Target, an ANTAR domain-containing protein from an unclassified Caudoviricetes virus: MGGPVSQVLPASHDKGASRMTDTLTTELRAKAELDEICKRLDSAGLLVAEIRGHLLVGNIEAAMAVARKADLDLTRALSGVIRIISELDQHNGR

Starting design, an antibody Fv with a heavy chain (HC) and a light chain (LC): VH: EVQLVESGGGLVQPGGSLRLSCAASEFTISDYDMSWVRQAPGKGLEWVSVITPNGLGYYADSVKGRFTISRDSSKNTLYLQMNSLRAEDTAVYYCARGGDYFQLDYWGQGTLVTVSS VL: DIQMTQPPSPLFASVGDRVTITCRASQSVIARVAWYQQKPGKAPKLLIYKANILQSGVPSRFSGSGSETEFTLTISSLQPDDFATYYCQQLLKDPYTFGQGTKVEIK

Predicted structure:
């Protein structure tokens, strides 16, 4: 359903300006949230790779400690995605 | 030891405004999720708002559009600006610090907000 | 919004009793649940997070369980200091809703 971005020009100057401001605020918030998500996922990826190294040398305690750090990053990333979904749903107004 | 001290509560008329403050010590406020939770007299806890380390605020539907969470890192202080106050906003307001999994690990003593004519 | 439901209050108990307080989420919260204790006139105190991790400084008689929608807080042997109101909170999705509370009262 790749319909075009709205082709309708604002019927009201005030109403159009309000709608544009809402969209821009939503996009700016989403960008900040996505940046944090990407940061967390990049960190988790590195930590997961480190787990492999510790397991190869049999250091179970270090592997577990690193896994717990990855768990934290993934938890925070998930929260961010849930927030983006909720905000986009509200913006669409359905 | 971590401490959170709320202030700014009081009596206000419906439609009025009030700004709550929460002064933090022994940690840097901008490093943590910081939350407001309220409790109406004789009632349970109600989550109100959170501000994340990157400065984004999130709100309960009941206060969205009327309340604004913010912070001032130079004063290590959290704020809640409350506008268009209603009788149902009457509560003790707590500030609280979020741990790694968003759990509220430290709480202030609370400040009472009463909205009545 | 995710609803958190605690059974009707109060729950009557005696010192030494094993007390179990339940909390039900309206959808899976993947163990993102915290438990708080609150006494009259005081701020809540964190007891448990991630459903079963004991907060530092909390006595070991407190424990938590659950992973999807059904969660419990257990006090293995109730002490006089444990008469209070207990709240669960889901921390998966804002608004981070609380249960309505379960007051533990002396029998």
């Amino acid at each position: 359903m790749g319909g075009p971005v709205s082709q309708v020009l604002p019927a009201s100057h005030d109403k159009g300006a309000s709608r544009m401001t809402d969209t821009l605020t939503t996009e700016l918030r989403a960008k900040a949230e996505l940046d944090e998500i990407c940061k967390r996922l990049d960190s988790a990826g590195l930590l997961v790779a480190e787990i492999r190294g510790h397991l190869l040398v049999g250091n179970i305690e270090a592997a577990m400690a690193v896994a717990r750090k990855a768990d934290l990053d993934l938890t925070r990333a998930l929260s961010g995605v849930i927030r983006i979904i909720s905000e986009l749903d509200q913006h669409n107004g359905r | 030891e971590v401490q959170l001290v709320e202030s700014g509560g009081g009596l206000v008329q419906p439609g009025g405004s009030l700004r709550l403050s929460c002064a933090a010590s022994e940690f840097t406020i901008s490093d943590y999720d910081m939350s407001w939770v309220r409790q109406a007299p004789g009632k349970g806890l109600e989550w109100v708002s959170v501000i994340t380390p990157n400065g984004l605020g999130y709100y309960a539907d009941s206060v969205k559009g009327r309340f604004t969470i913010s912070r001032d890192s130079s004063k290590n202080t959290l704020y809640l600006q409350m506008n268009s106050l209603r009788a149902e906003d009457t509560a003790v307001y707590y500030c609280a610090r979020g741990g790694d999994y968003f759990q509220l690990d430290y709480w202030g003593q609370g400040t009472l907000v009463t909205v009545s004519s | 919004d995710i609803q958190m439901t605690q059974p009707p209050s109060p729950l009557f108990a005696s010192v030494g009793d094993r007390v179990t307080i339940t909390c039900r989420a309206s959808q899976s919260v993947i163990a993102r649940v915290a438990w708080y204790q609150q006494k009259p006139g005081k701020a809540p105190k964190l007891l448990i997070y991630k459903a079963n991790i004991l907060q530092s400084g909390v006595p070991s008689r407190f424990s938590g369980s659950g992973s999807e929608t059904e969660f419990t807080l257990t006090i293995s042997s109730l002490q006089p200091d444990d008469f209070a109101t207990y709240y669960c909170q889901q921390l998966l999705k804002d608004p981070y809703t609380f249960g309505q509370g379960t007051k533990v009262e002396i029998k």

The site lay on the target's helices and comprised R29, A32, E33 and a stretch from R68 to Q90. Binder residues carry the prefix HC or LC, target residues carry none, and each chain is numbered sequentially. All structures and changes in binding described here were predicted by a model, not observed.

At the start, CDR-H2 met R29, A32, E33 and R83, while CDR-H3 lay along D71, L72, T75, R76 and S79. CDR-L3 reached I82 and R83. Salt bridges joined HC D33 to R76, LC K50 to D71 and LC D94 to R83.

The first trial, HC Y58P, gave a much poorer predicted binder. The CDR-H2 tyrosine had hydrogen-bonded to E33 and rested against both E33 and R83. Proline has no hydroxyl or aromatic face and restricts the backbone, any of which could have mattered. The model could not place this variant reliably, and the starting design was kept.

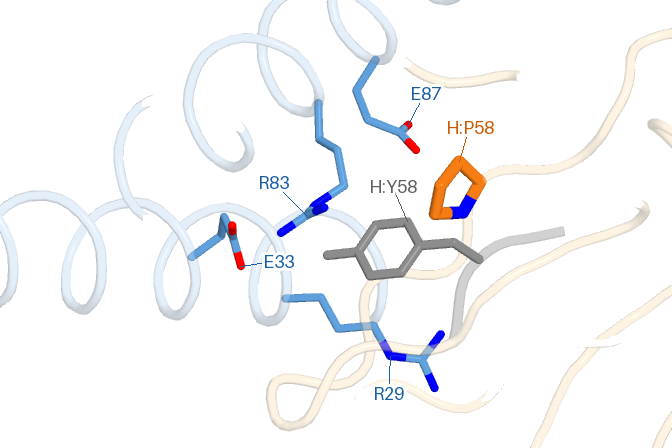
HC Y58P beside target R29, E33, R83 and E87, with the old side chain gray, the new one orange and target residues blue. The close-ups each come from a single predicted structure, whose polar contacts are dashed; the description keeps to bonds found in a majority of the models.

Trial 2 combined HC V50F with HC G57A, and the design was less likely to bind, by the model. HC V50 had only grazed R83, while the backbone of HC G57 had hydrogen-bonded to R29. Both replacements added bulk and may have crowded CDR-H2, but no dependable pose emerged to show whether either did.

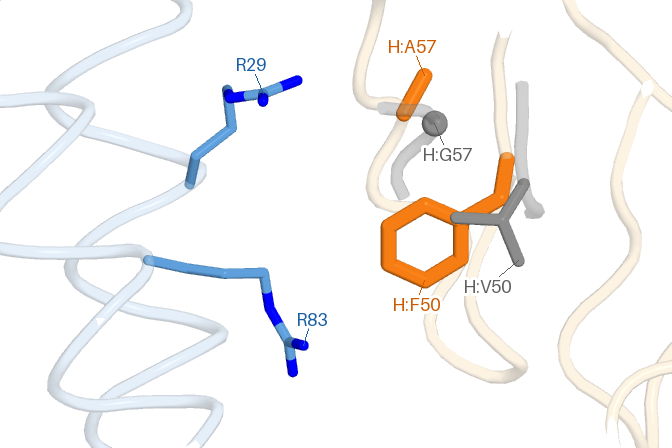
HC G57A and HC V50F with target R29 and R83.

HC Y101N, in trial 3, made a poorer predicted binder. This CDR-H3 tyrosine had lain across L72 and T75 and formed a hydrogen bond with D71. Asparagine kept only a faint contact with T75, probably because it was too short to cover the patch or reach the carboxylate. A new hydrogen bond from LC R32 to the T75 backbone did not make up the loss.

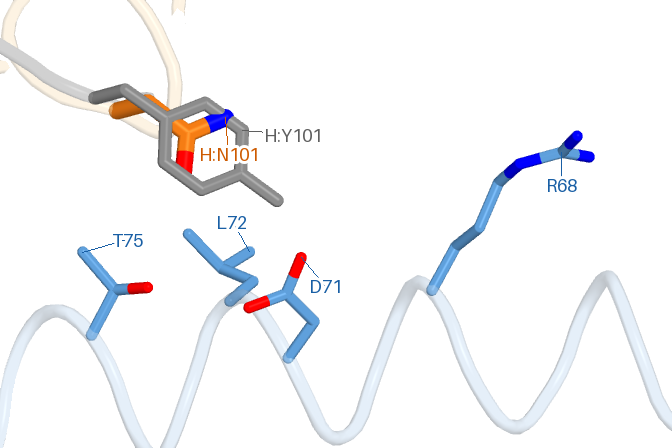
HC Y101N with target R68, D71, L72 and T75.

With HC D100M in trial 4, binding became less likely, by the model. The CDR-H3 aspartate had leaned on L72 and hydrogen-bonded to R76 through its backbone. Methionine could in principle do both, yet the complex had no reliable pose. The aspartate's small size or its charge near R76 may have been important.

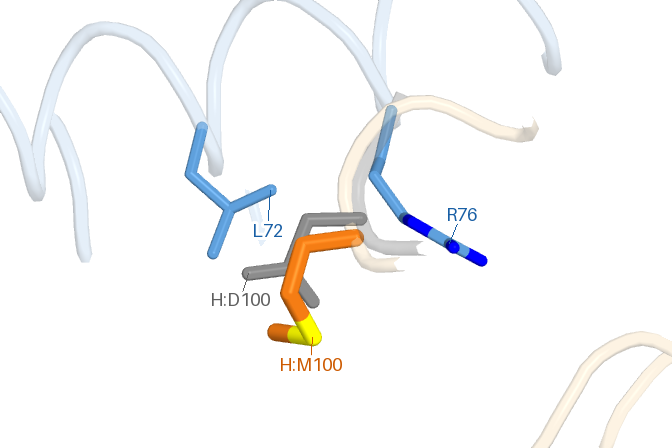
HC D100M with target L72 and R76.

Trial 5 paired HC Y101V with LC R32T and produced a poorer predicted binder than the starting design, still the best design so far. Valine stayed against L72 and T75 but could not hydrogen-bond to D71. In CDR-L1, threonine gave up the arginine's hydrogen bond and most of its packing at T75, a role that LC K50 took over. HC L56 also lost its packing against E33, and HC G99 its backbone bond to R76, so the cost could not be traced to one position.

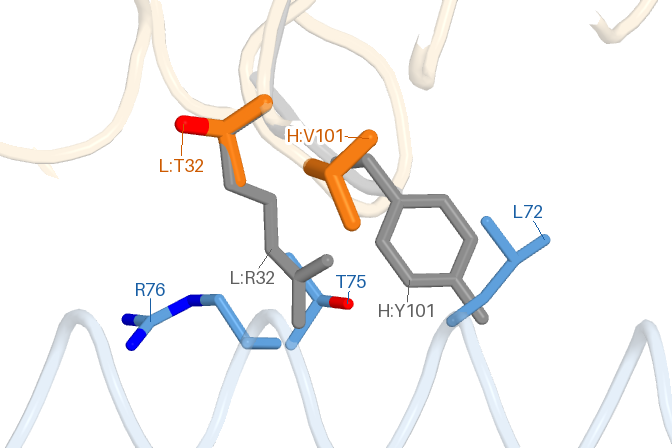
HC Y101V and LC R32T with target L72, T75 and R76, the old binder overlaid on the new pose.

Trial 6 introduced HC T52Y and LC A31S, giving a better predicted binder that became the best design so far. The CDR-H2 threonine had hardly reached R83, whereas tyrosine both packed against it and hydrogen-bonded to it. An aromatic ring suits the flat guanidinium group and long stem of arginine. LC position 31 had no lasting target contact before or after, making the tyrosine the likelier cause, although it was not tested alone. The gain came despite the loss of three polar links: LC R32 to T75, and both LC D94 and LC Y96 to R83.

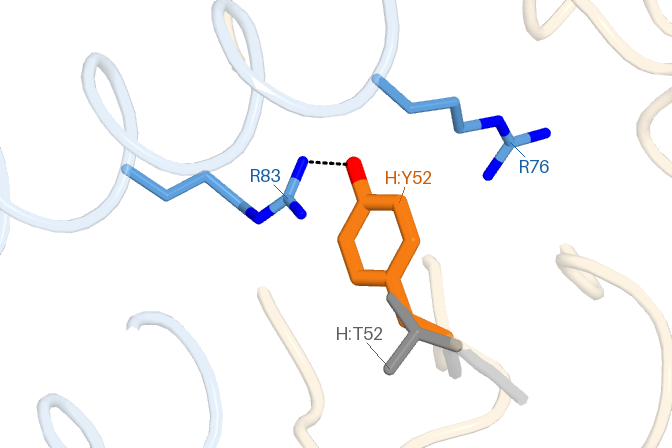
HC T52Y with target R76 and R83.

In trial 7, HC Y52Q and LC D94N left the design less likely to bind, by the model. Glutamine still packed against R83 and hydrogen-bonded to both R83 and E33, while LC position 94 remained at the margin of R83. The pose shifted, however. The extra hydrogen bond evidently did not offset the loss of the ring, of the negative charge, or of both.

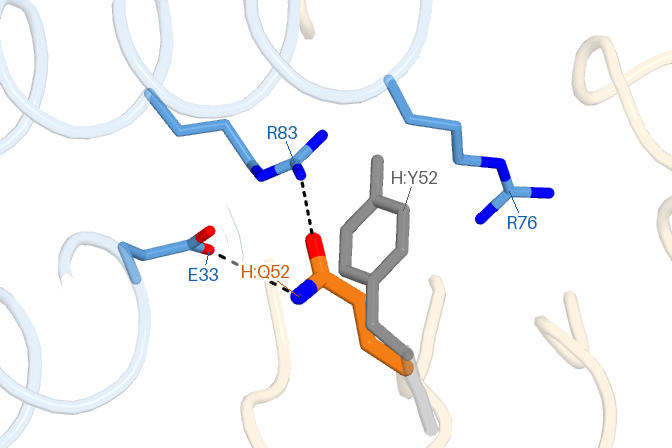
HC Y52Q with target E33, R76 and R83.

A much poorer predicted binder came from HC L56D and LC Y96E in trial 8. The CDR-H2 leucine had covered R29, A32 and E33. Aspartate kept its contact with R29 and formed a salt bridge there, but stopped covering the other two and brought a negative charge close to E33. Such a mixed-charge patch plausibly suited a neutral side chain better. The glutamate in CDR-L3 lost the tyrosine's light contact with R83 and may have shared in the cost. HC Y58 gained a hydrogen bond to E87, without rescuing the design.

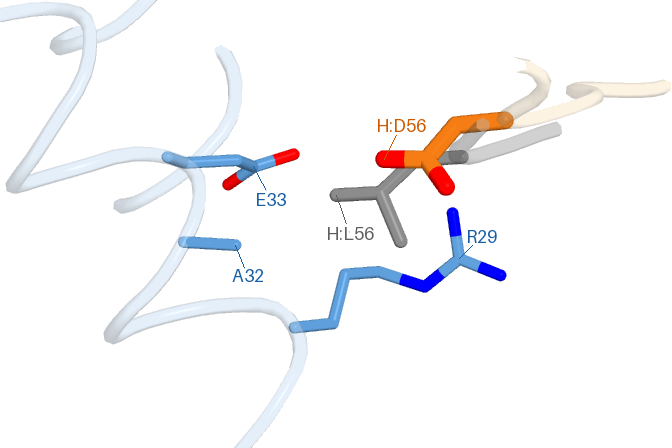
HC L56D with target R29, A32 and E33.

Trial 9, with HC Y52W and HC Y101V, yielded a poorer predicted binder in a different pose. Tryptophan lay against R83 and S86 but lacked the tyrosine's hydrogen bond to R83. HC Y101 had been packing on L72 and T75 and bonding to D71 and the L72 backbone, whereas valine merely brushed T75 and S79. Because other variants lacking HC Y101 had also fallen back, the result said little about tryptophan itself.

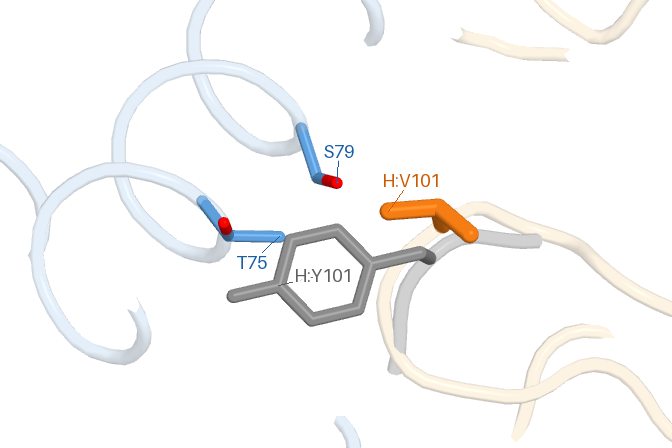
HC Y101V with target T75 and S79, the old binder overlaid on the new pose.

HC D33M and HC G57N, in trial 10, made the design far less likely to bind, by the model. Methionine could not maintain the salt bridge from CDR-H1 to R76, and asparagine added a side chain where the glycine backbone had met R29. Either could have been disruptive, and the pose was too uncertain to tell.

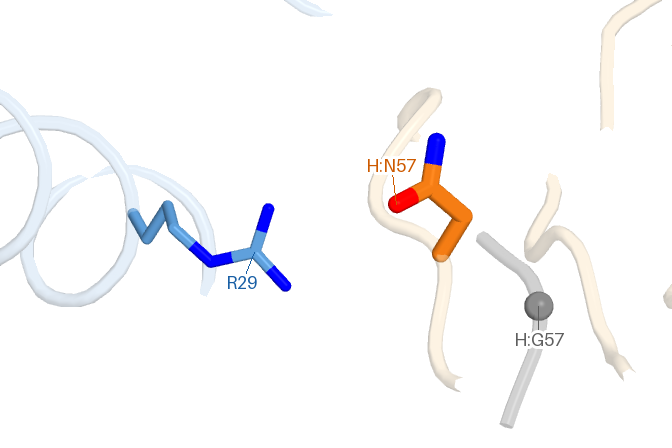
HC G57N with target R29.

After LC I30L in trial 11, the design was about as likely to bind as before, by the model. Isoleucine and leucine, alike in size and hydrophobicity, each just reached L78 from CDR-L1. This peripheral position seemed indifferent to the exchange, and the trial 6 design was retained.

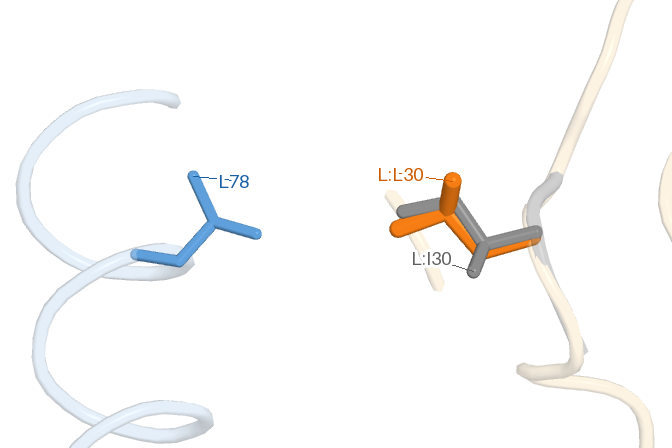
LC I30L with target L78, the old binder overlaid on the new pose.

Trial 12 brought together HC D33E and HC G57M, and the result was a poorer predicted binder. Glutamate preserved the salt bridge to R76. At HC position 57, the backbone hydrogen bond to R29 gave way to glancing contacts with R29 and M1. Every design lacking this glycine had fared worse, suggesting that the loop needed its small size or flexibility, though each had carried a second replacement.

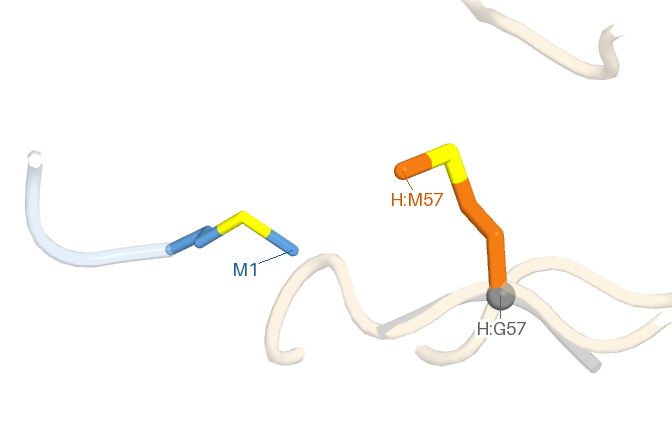
HC G57M with target M1.

By the model, HC Y52E with LC Y96Q was less likely to bind in trial 13. Glutamate exchanged the tyrosine's packing and hydrogen bond for a salt bridge with R83, while glutamine at LC position 96 remained only a marginal neighbour of that arginine. LC D94 regained its own bridge to R83 and HC Y58 packed against E33, but HC L56 loosened from R29 and HC Y101 lost its bond to the L72 backbone. More charge pairing at R83 was thus no guarantee of improvement.

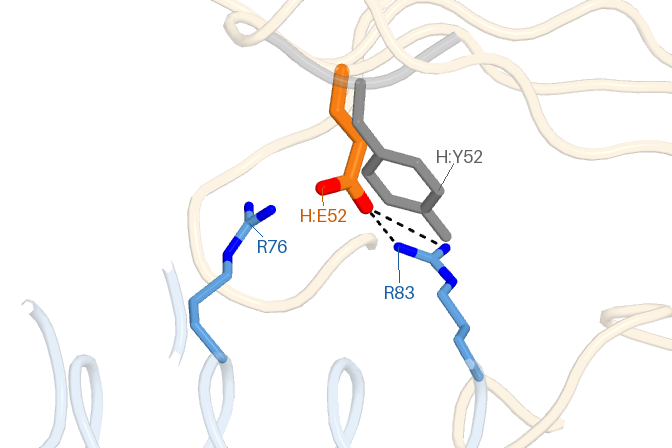
HC Y52E with target R76 and R83.

HC I29V and LC R32N, in trial 14, gave a better predicted binder, and both were carried forward. HC position 29 had no persistent target contact in either form. The arginine had packed against T75, and the shorter asparagine scarcely met it, while LC K50 gained a hydrogen bond there. Shortening the side chain may have made room for the lysine. The same bond had appeared with LC R32T in trial 5, where any benefit could have been masked by HC Y101V. An indirect effect of HC I29V also remained possible.

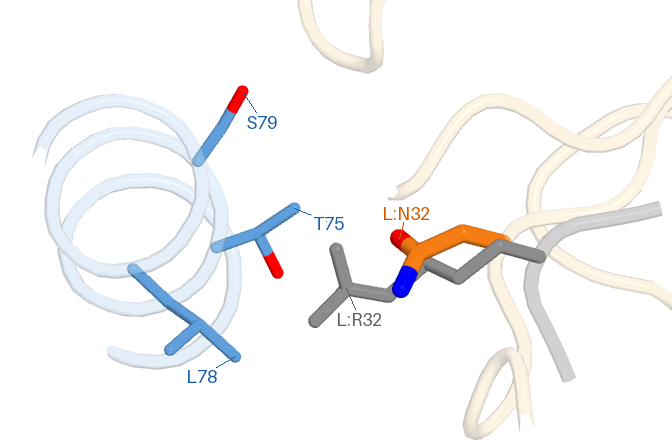
LC R32N with target T75, L78 and S79.

In trial 15, HC D100W proved a poorer predicted binder than the new best design so far. Tryptophan kept the L72 packing and the backbone bond to R76, and added packing against R40 and R76 and a hydrogen bond to the L72 backbone. These richer contacts did not explain the decline. As with methionine, the greater bulk or the missing charge may have been responsible.

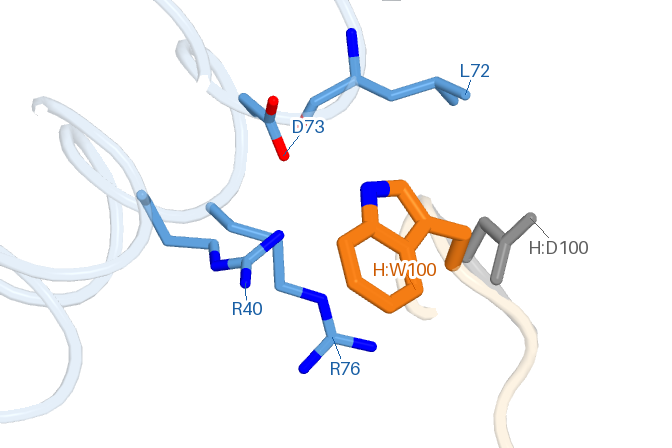
HC D100W with target R40, L72, D73 and R76.

Trial 16 made the replacement LC Y96H, and the design was more likely to bind, by the model, so it was kept. Tyrosine had skimmed S79 and R83, whereas histidine held no steady contact. Its CDR-L3 neighbours gained instead: LC L92 formed a backbone hydrogen bond to S79, and LC D94 packed against R83 and restored its salt bridge. The smaller ring may have let the loop settle closer. Glutamate and glutamine had been tried here only alongside other replacements, so whether size alone mattered was unresolved.

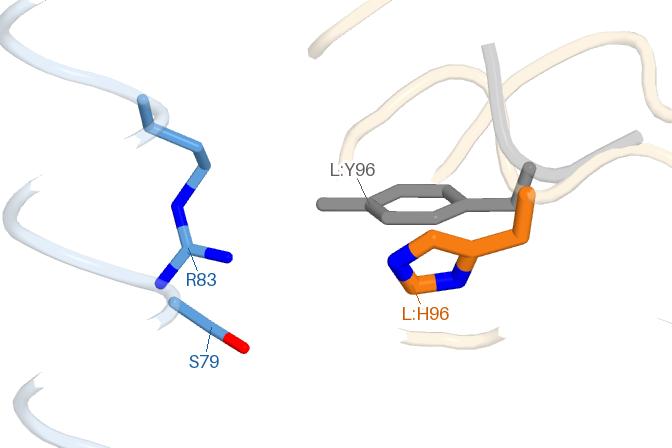
LC Y96H with target S79 and R83.

The trial 16 design was the best overall, a far better predicted binder than the start, with a confidently modelled interface. It carried HC I29V, HC T52Y, LC A31S, LC R32N and LC Y96H.

Final design: VH: EVQLVESGGGLVQPGGSLRLSCAASEFTVSDYDMSWVRQAPGKGLEWVSVIYPNGLGYYADSVKGRFTISRDSSKNTLYLQMNSLRAEDTAVYYCARGGDYFQLDYWGQGTLVTVSS VL: DIQMTQPPSPLFASVGDRVTITCRASQSVISNVAWYQQKPGKAPKLLIYKANILQSGVPSRFSGSGSETEFTLTISSLQPDDFATYYCQQLLKDPHTFGQGTKVEIK

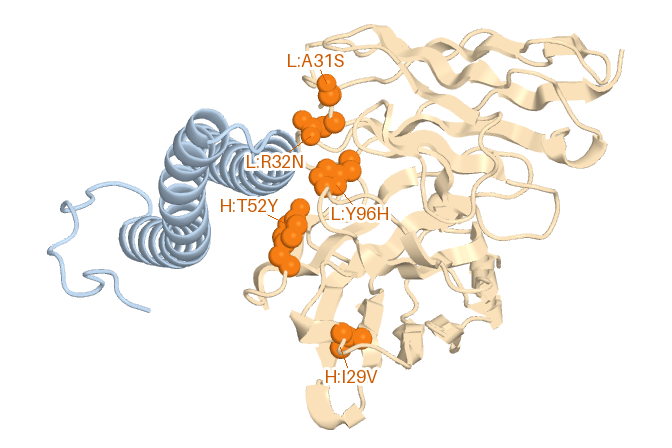
The whole final complex, with the target pale blue, the binder pale orange and side chains that differ from the start as orange spheres.

Taken together, the predictions favored tyrosines that combined packing with hydrogen bonding: HC Y52 at R83, HC Y58 between E33 and R83, and HC Y101 across D71, L72 and T75. Around R76 they favored the acidic HC D33 and the small, acidic HC D100, and beside R29 the nonpolar HC L56 and side-chain-free HC G57. HC G99 and HC F102 at R76, and LC L92 and LC K93 at I82, also carried the interface but were never varied. In the light chain, the preferred design had asparagine at 32 and histidine at 96, with their neighbours LC K50 and LC D94 pairing with D71 and R83.

The predictions disfavored proline at HC 58, shorter side chains at HC 101 and large hydrophobic ones at HC 100. Less certainly, since the replacements came in pairs, they argued against a side chain at HC 57, a negative charge next to target E33, and giving up HC D33 or HC Y52. Additional contacts were favored only in some settings, and none of the designs that gained them by replacing an established interface residue of the heavy chain's aromatic and acidic core came out ahead.